A nanobody against Gar1, mutation by mutation

An aspartate sits on a strand of Gar1 with a phenylalanine close by on either side, a negative charge in largely hydrophobic company. It belongs to a site made of strands and adjoining loops, one of which carries an arginine. The target is Gar1, a component of the H/ACA RNA-protein complex, from a Hadesarchaea archaeon, and the binder is a nanobody. All structures and binding effects here are model predictions, so experiments could tell a different story.

The target sequence, possibly one domain of the protein, is: MREAARKPGGRMKRVGRLLHRTTRGLVARLEAPQKLGEPLLVRGKGEVGRIFDLFGPVSRPYALIRPRKGLGEEELASLLGKELYVEGGR

The starting nanobody is: QVQLQESGGGLVQAGGSLRLSCAVSGITFSDSFMYWYRQAPGKQRELVAIIITEDLIIYADSAKGRFTISRDNTKNTVYLQMDNLKPEDTAVYYCNAIHDFVSYWGQGTQVTVSS

Computed backbone of the complex, before any changes:
């Protein structure tokens, strides 16, 4: 038996959207408070990165995201505009 | 050796203007996220503005409409133009760079706005 994708421990909660890509990072606007290090996911792609820094209003912060290993240039470009999710939202 | 050197602070009357500069050396400036923070006595440091690229600039609510962040990659310098200054803008202003996910800080420059 092979586990395909990890079943989430709860619901996926939409928390924001990717705005921009930099040389080595991604920038998002979030619609809810989040923590440094939180994994961020894109539907159909799983985890795309983790929050490196948060700034702006606590309730709607901007995030600088460190992409996970293994995302190439074409994949990073395809993420712009995508909705972001966290696991465990109920 | 990475250096961030702020300048342009000083004493100004309310309603006045100042232009802060931060000269950066020791990293590839064009690849850096550039931030301005400020800290008033007894308060937590707070974000003022971020310039990621010429097309992606983010302001704190307290800065919108009065402050303008910009950068000059030929001079490795980030600027903060502060207009219509208020006494509550009195703080030490810090330049901050994030380059390749490492954070670097300047020493700060004092801005004092008298009423």

Numbering runs sequentially along each chain, with no antibody scheme. The aspartate is the target's D53, and the arginine is its R24. At the start, the binder's CDR1 loop lays F33 against target T22, V27 and L64, while Y35 hydrogen-bonds to target D53. CDR2 covers target H20, V27, F55 and Y62. In CDR3, I98 and F101 meet the region around target F52 and L64, and D100 forms a salt bridge with target R24. Each candidate carries one or more binder mutations and is compared with the template, the best design up to that point.

So, the F33Y candidate versus the starting template: it is predicted to bind tighter. The phenylalanine in CDR1 offers only nonpolar contact. Tyrosine keeps the ring against target T22 and L64, gives up V27, and adds hydrogen bonds to T22 and the backbone of G25. The likely gain is that its hydroxyl finds polar partners in the target's loop while the ring goes on covering hydrophobic surface. F33Y enters the template.

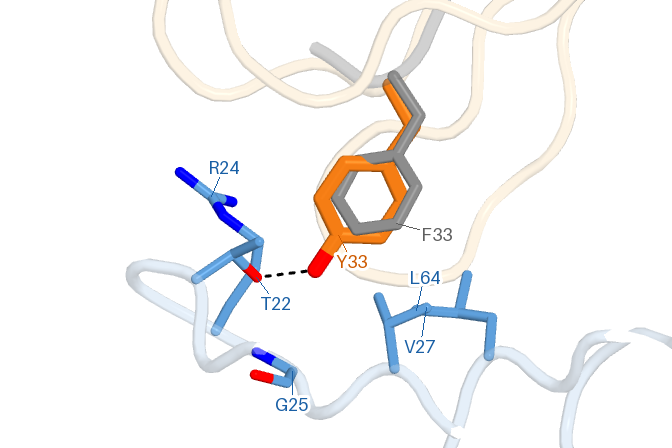
F33Y near target T22, R24, G25, V27 and L64, with the old side chain in gray, the new one in orange and target residues in blue. Dashes in these pictures mark polar contacts in a single prediction; the description keeps to bonds found in a majority of the models.

Now, when it comes to D31E, predicted binding stays about where it was. The CDR1 aspartate only grazes target T23 and R24. Glutamate carries the same charge on a longer side chain and rests against T23, but this contact at the rim seems to be worth little. The template keeps D31.

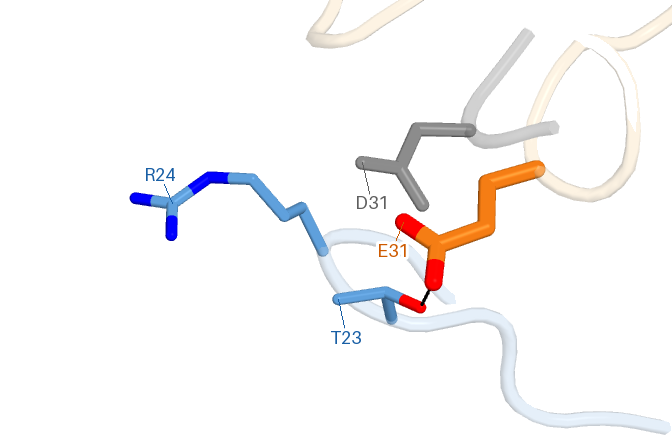
D31E beside target T23 and R24.

With the template as the baseline, Y33F+T53R+I98L lowers predicted affinity. The candidate has no reliable docked position, so we can read only the old contacts. It removes the hydroxyl that bonds to target T22 and G25, puts a long cation in CDR2 near target H20, and reshapes the CDR3 side chain touching target F52. Losing the hydroxyl plausibly contributes, but the mutations cannot be judged separately. None is kept.

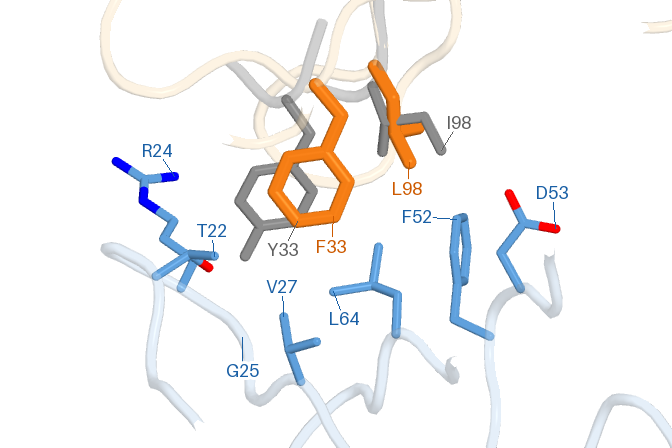
Y33F and I98L with target T22, R24, G25, V27, F52, D53 and L64.

So, the V102Y candidate versus the template: it is predicted to bind far more weakly. The CDR3 valine has only a glancing contact with target F52, and with tyrosine the model cannot settle on a complex. The contacts do not explain so large a loss, and V102 stays.

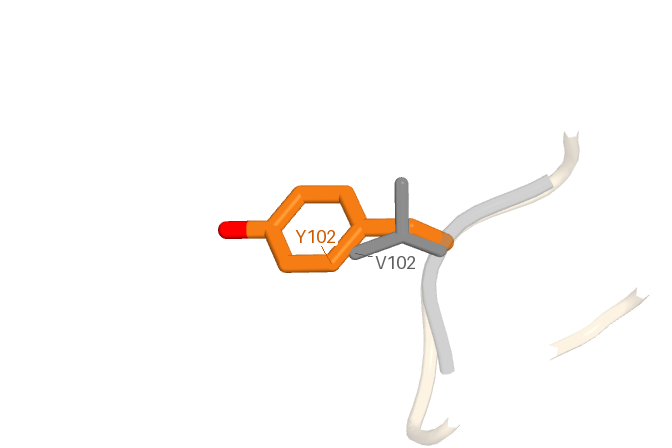
V102Y laid onto the template's pose, with no target residue near enough to draw.

Now, when it comes to V102F, predicted binding gets much worse, again with no dependable placement. Phenylalanine lacks tyrosine's hydroxyl, so that group alone cannot be the trouble. Perhaps a large ring here disturbs the shape of CDR3, which would matter even at a position that hardly meets the target. The valine is retained.

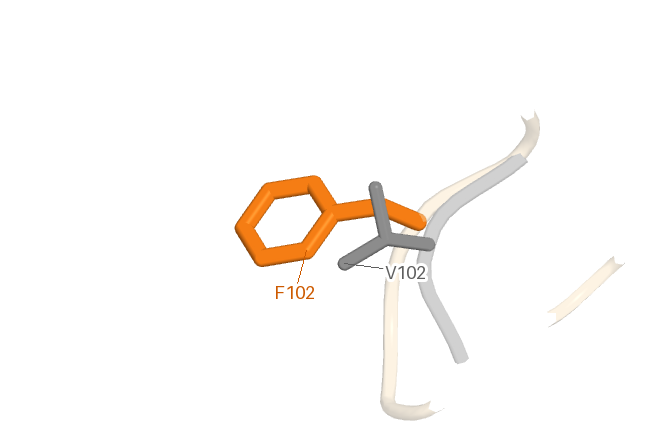
V102F superimposed on the template's pose, where no target residue lies close enough to show.

With the template as the baseline, F101S lowers predicted affinity. This CDR3 phenylalanine lies against target R24, F52, L64, I65 and R66, a patch where hydrophobic groups mix with the long stems of arginines. Serine is small and polar and presumably leaves the patch uncovered, although its own placement is uncertain. The mutation is dropped.

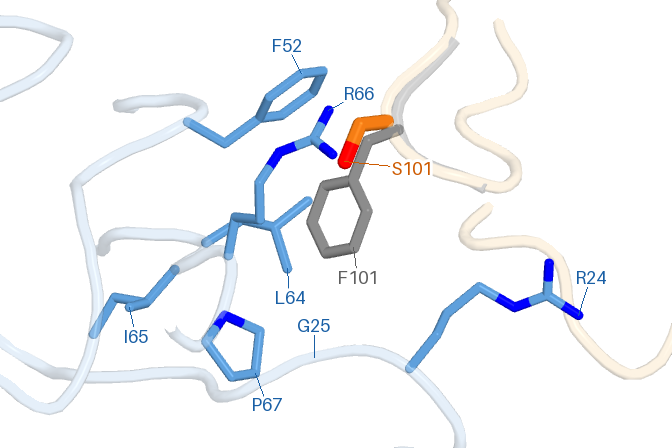
F101S laid onto the template's pose, with target R24, G25, F52 and L64 through P67.

So, the I98F candidate versus the template: it is expected to bind much more weakly. The isoleucine in CDR3 sits against target F52. Pairing one aromatic ring with another can look attractive, yet no convincing complex emerges. A rigid ring may simply be too bulky for the space isoleucine occupies. I98 stays.

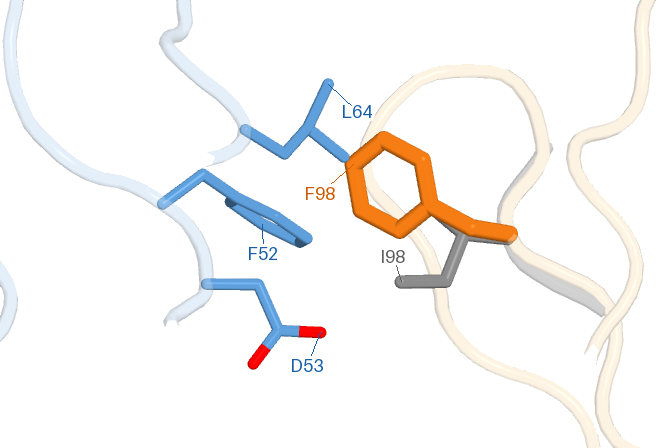
I98F overlaid on the template's pose near target F52, D53 and L64.

Now, when it comes to F101L, computed binding gets far worse, and the docking becomes unreliable. Leucine remains hydrophobic but lacks the flat face that phenylalanine presents to target F52, L64 and the arginines. Together with serine, it suggests a preference for an aromatic ring, though the contacts do not say why leucine suffers the larger loss. The template is unchanged.

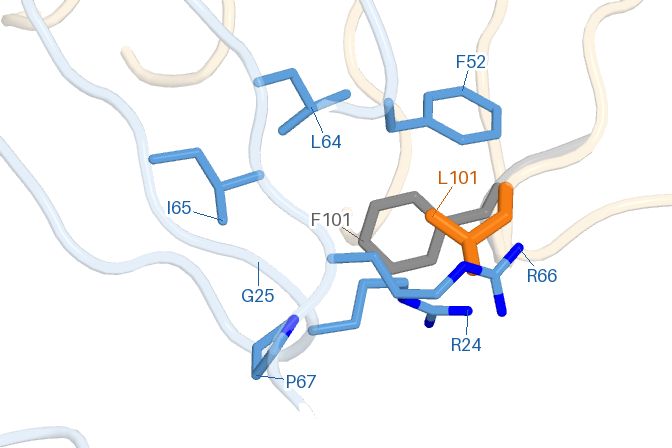
F101L placed on the template's pose among target R24, G25, F52 and L64 through P67.

With the template as the baseline, Y35H sharply lowers predicted affinity. The CDR1 tyrosine hydrogen-bonds to target D53 and leans on target F55. Histidine can also donate a hydrogen bond, but it is shorter and may not reach the carboxylate. That remains an inference, since the candidate has no trustworthy pose. Y35 is kept.

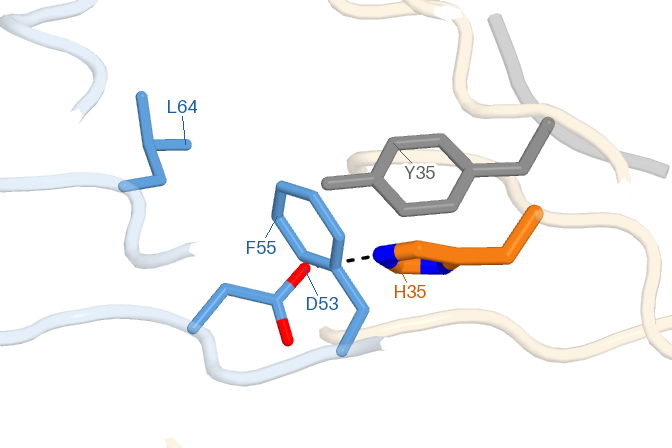
Y35H with target D53, F55 and L64.

So, the D55N+L56F+F101W candidate versus the template: it is predicted to bind tighter. Binder position 55 in CDR2 makes no consistent target contact as either aspartate or asparagine. Next to it, phenylalanine takes over leucine's contacts with target H20 and V27. In CDR3, tryptophan keeps all that F101 touches and extends to target G25 and P67. Its broader ring is a plausible source of the gain, but this comparison cannot divide the credit. All three mutations enter the template.

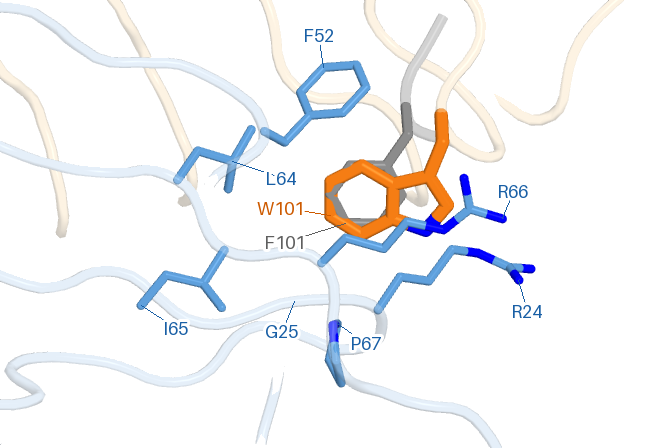
F101W against target R24, G25, F52 and L64 through P67.

Now, when it comes to Y35D, predicted binding gets much worse. Tyrosine both touches and hydrogen-bonds to target D53. Aspartate is far shorter, normally cannot donate that bond, and would bring a negative charge toward another one. Either effect could explain why the model finds no stable placement. The tyrosine stays.

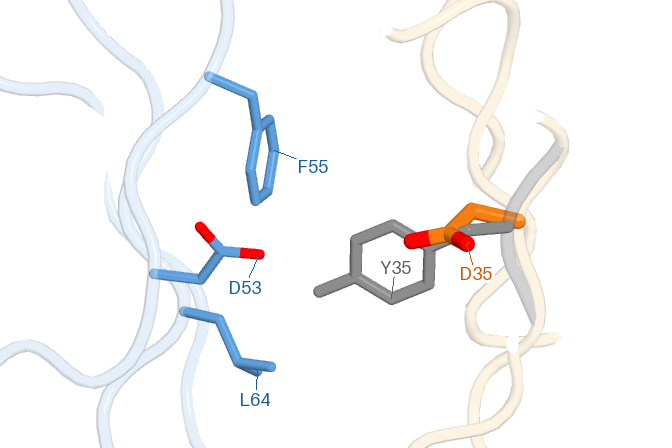
Y35D laid onto the template's pose near target D53, F55 and L64.

With the template as the baseline, Y33F+T53D+W101F lowers computed affinity. Binder F33 still touches target T22 and L64 but loses the hydrogen bonds to T22 and G25, and binder F101 no longer reaches G25 or P67. In exchange, the new CDR2 aspartate hydrogen-bonds to target H20, and binder F56 picks up target L19. The gains apparently fail to cover the losses, though T53D by itself could be helpful or harmful. The set is discarded.

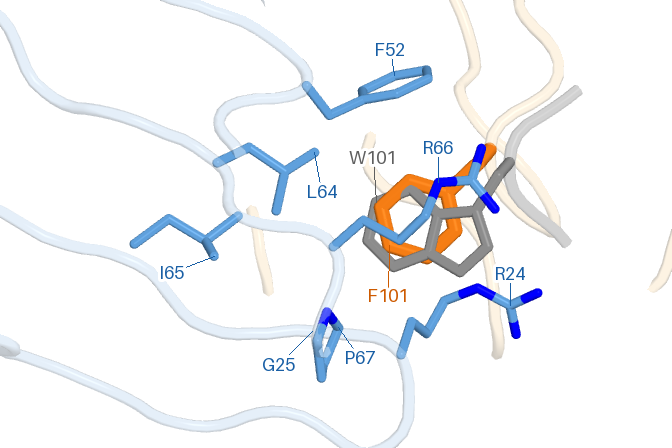
W101F with target R24, G25, F52 and L64 through P67.

So, the I58F candidate versus the template: it is predicted to bind more tightly. The CDR2 isoleucine touches target F55 and Y62. Phenylalanine keeps both and reaches target G56, while the binder's F56 gains contact with target F55. Glycine has no side chain to obstruct a ring, so this aromatic patch probably has room for the extra surface. I58F joins the template.

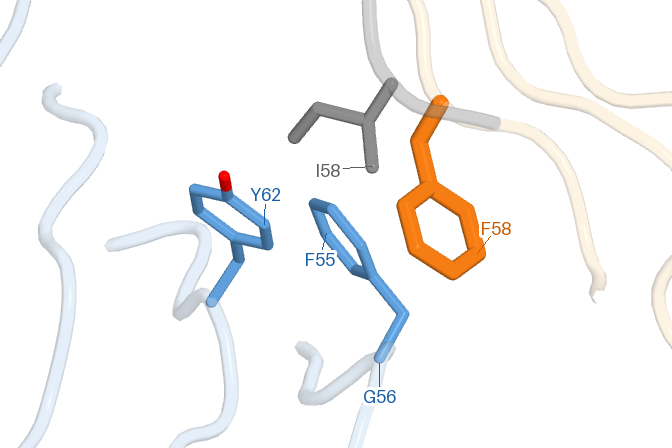
I58F against target F55, G56 and Y62.

Now, when it comes to Y33K, modelled binding gets far worse. In the current template, the tyrosine lies against target T22 and L64 and hydrogen-bonds to T22 and the backbone of R24 and G25. Lysine can donate hydrogen bonds too, but it is flexible, has no ring and brings a positive charge near R24. No credible pose results, which suggests that a donor alone is not enough. Y33 remains.

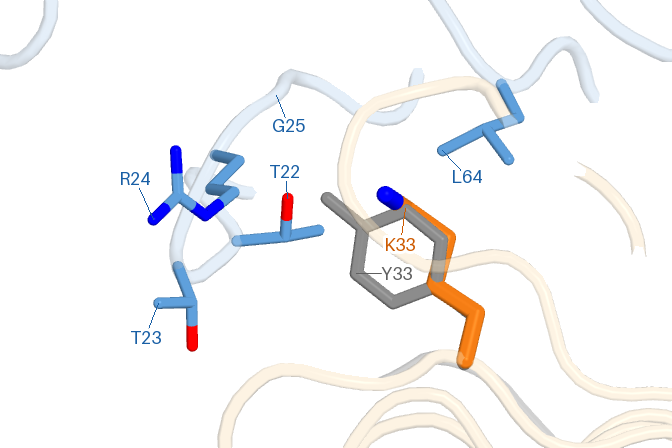
Y33K overlaid on the template's pose with target T22 through G25 and L64.

With the template as the baseline, W101F lowers predicted affinity. Phenylalanine holds most of the same patch, this time including target P67, but loses G25. The binder's D100 gains some contact with target R24, evidently without making up the difference. Because this reversal stands alone, it supports a real contribution from tryptophan to the earlier joint gain, probably through fuller coverage of the patch. W101 stays.

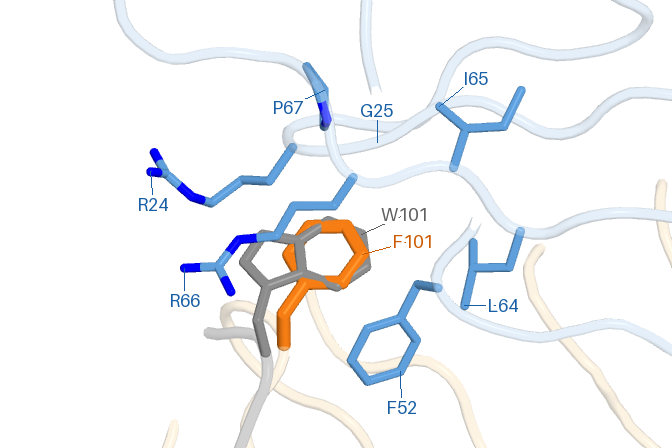
W101F beside target R24, G25, F52 and L64 through P67.

So, the F56P candidate versus the template: it is predicted to bind far more weakly. The CDR2 phenylalanine now spans target H20, V27, F55 and Y62, whereas proline makes no lasting contact at all. Losing that coverage is the simplest explanation, and proline's constrained backbone may also distort the loop. The template keeps F56.

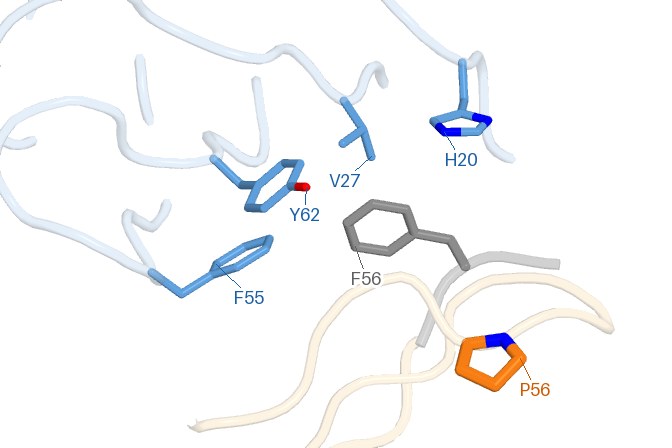
F56P with target H20, V27, F55 and Y62.

Now, when it comes to Y33F+Y35F+F56D, predicted binding gets much worse. Both CDR1 tyrosines lose their hydrogen bonds, and the nanobody shifts on the target. Binder F33 touches target T22, V27, F55 and L64, and binder F35 meets target F55. The CDR2 aspartate bonds to target H20 and touches Y62 but gives up V27 and F55, while binder F58 also loses target F55. No single mutation can be blamed, but the new nonpolar contacts seem a poor trade for the hydroxyls and the CDR2 ring. None is carried forward.

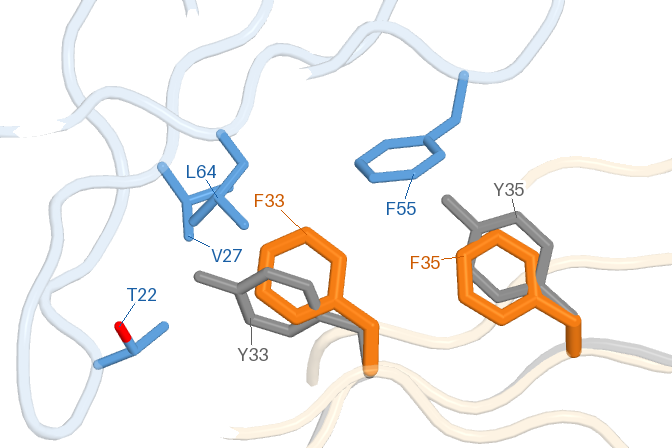
Y33F and Y35F with target T22, V27, F55 and L64, the template laid onto the candidate's pose.

With the template as the baseline, D31L keeps predicted affinity about level. In this template the binder's D31 forms a salt bridge with target R24, and leucine trades it for contact with T23. Since glutamate also changes little, this position seems tolerant, perhaps because a salt bridge at the rim competes with water and yields little net benefit. D31 is retained.

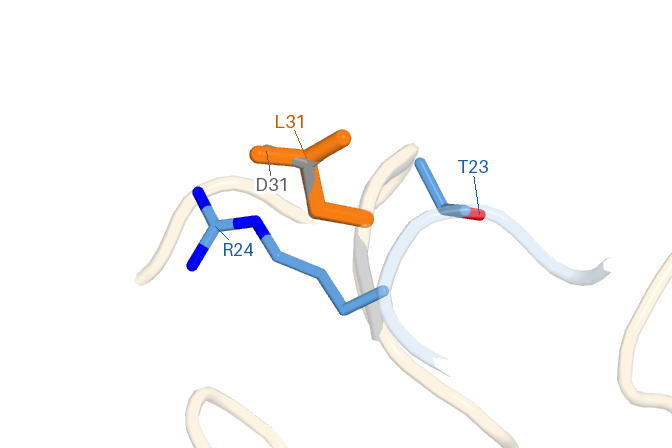
D31L near target T23 and R24.

So, the Y35I candidate versus the template: it is expected to bind far more weakly. Isoleucine loses the hydrogen bond to target D53 and makes no persistent contact in its place, while the binder's I52 moves from target T22 to V27. Like histidine and aspartate, it lacks tyrosine's far-reaching hydroxyl, which is probably what the target's carboxylate needs. Y35 stays.

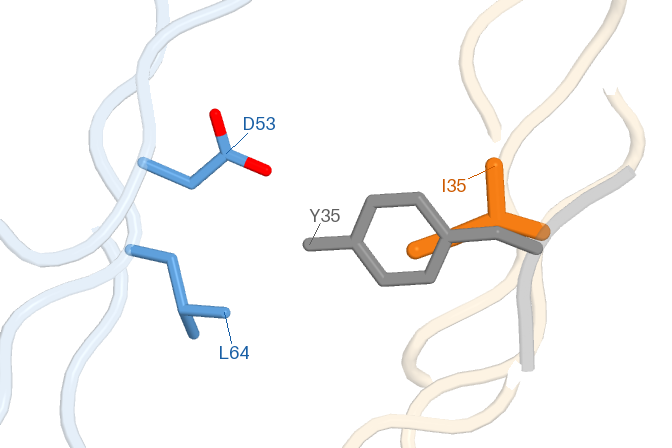
Y35I with target D53 and L64.

The best design overall is the template carrying F33Y+D55N+L56F+I58F+F101W. It is predicted to bind far better than the starting nanobody, and its interface is modelled with confidence.

Its sequence is: QVQLQESGGGLVQAGGSLRLSCAVSGITFSDSYMYWYRQAPGKQRELVAIIITENFIFYADSAKGRFTISRDNTKNTVYLQMDNLKPEDTAVYYCNAIHDWVSYWGQGTQVTVSS

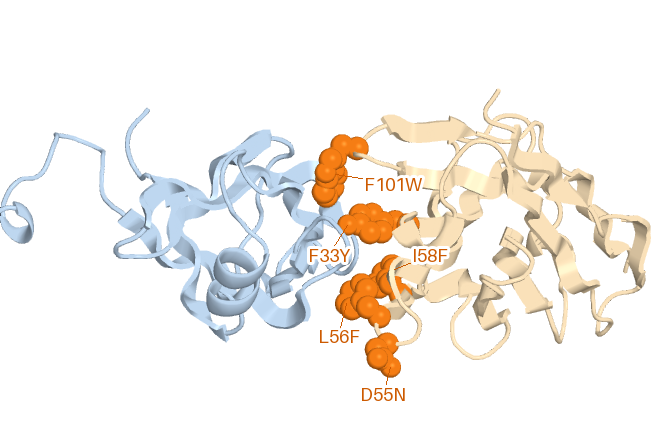
The whole final complex, with the target in pale blue, the binder in pale orange and side chains that differ from the start as orange spheres.

For this target, the predictions favor aromatic side chains that cover hydrophobic surface and, where a polar partner waits, carry a hydroxyl to it. In CDR1 that means tyrosine at binder position 33, bonding to the target's T22 to G25 loop, and tyrosine at 35, reaching target D53. In CDR2 they favor phenylalanine at 58 over target F55, G56 and Y62, and a hydrophobic side chain at 56 across target H20 and V27. Phenylalanine serves at 56, though its advantage over leucine is never tested alone. In CDR3 they favor tryptophan at 101, spread over target R24, G25, F52 and L64 through P67, with isoleucine at 98 against F52. Binder I50 and I52 add contact with target F55 and T22, and D100 pairs with target R24, but these three are never varied.

The predictions argue against replacing either tyrosine, shrinking position 101, putting proline at 56, or adding a ring at 98 or 102. Binder position 31 accepts an acidic or a hydrophobic side chain with little change, and D55N comes along with no demonstrated role. In these models, extra bulk pays at 58 and 101, where the target seems to offer more surface to cover.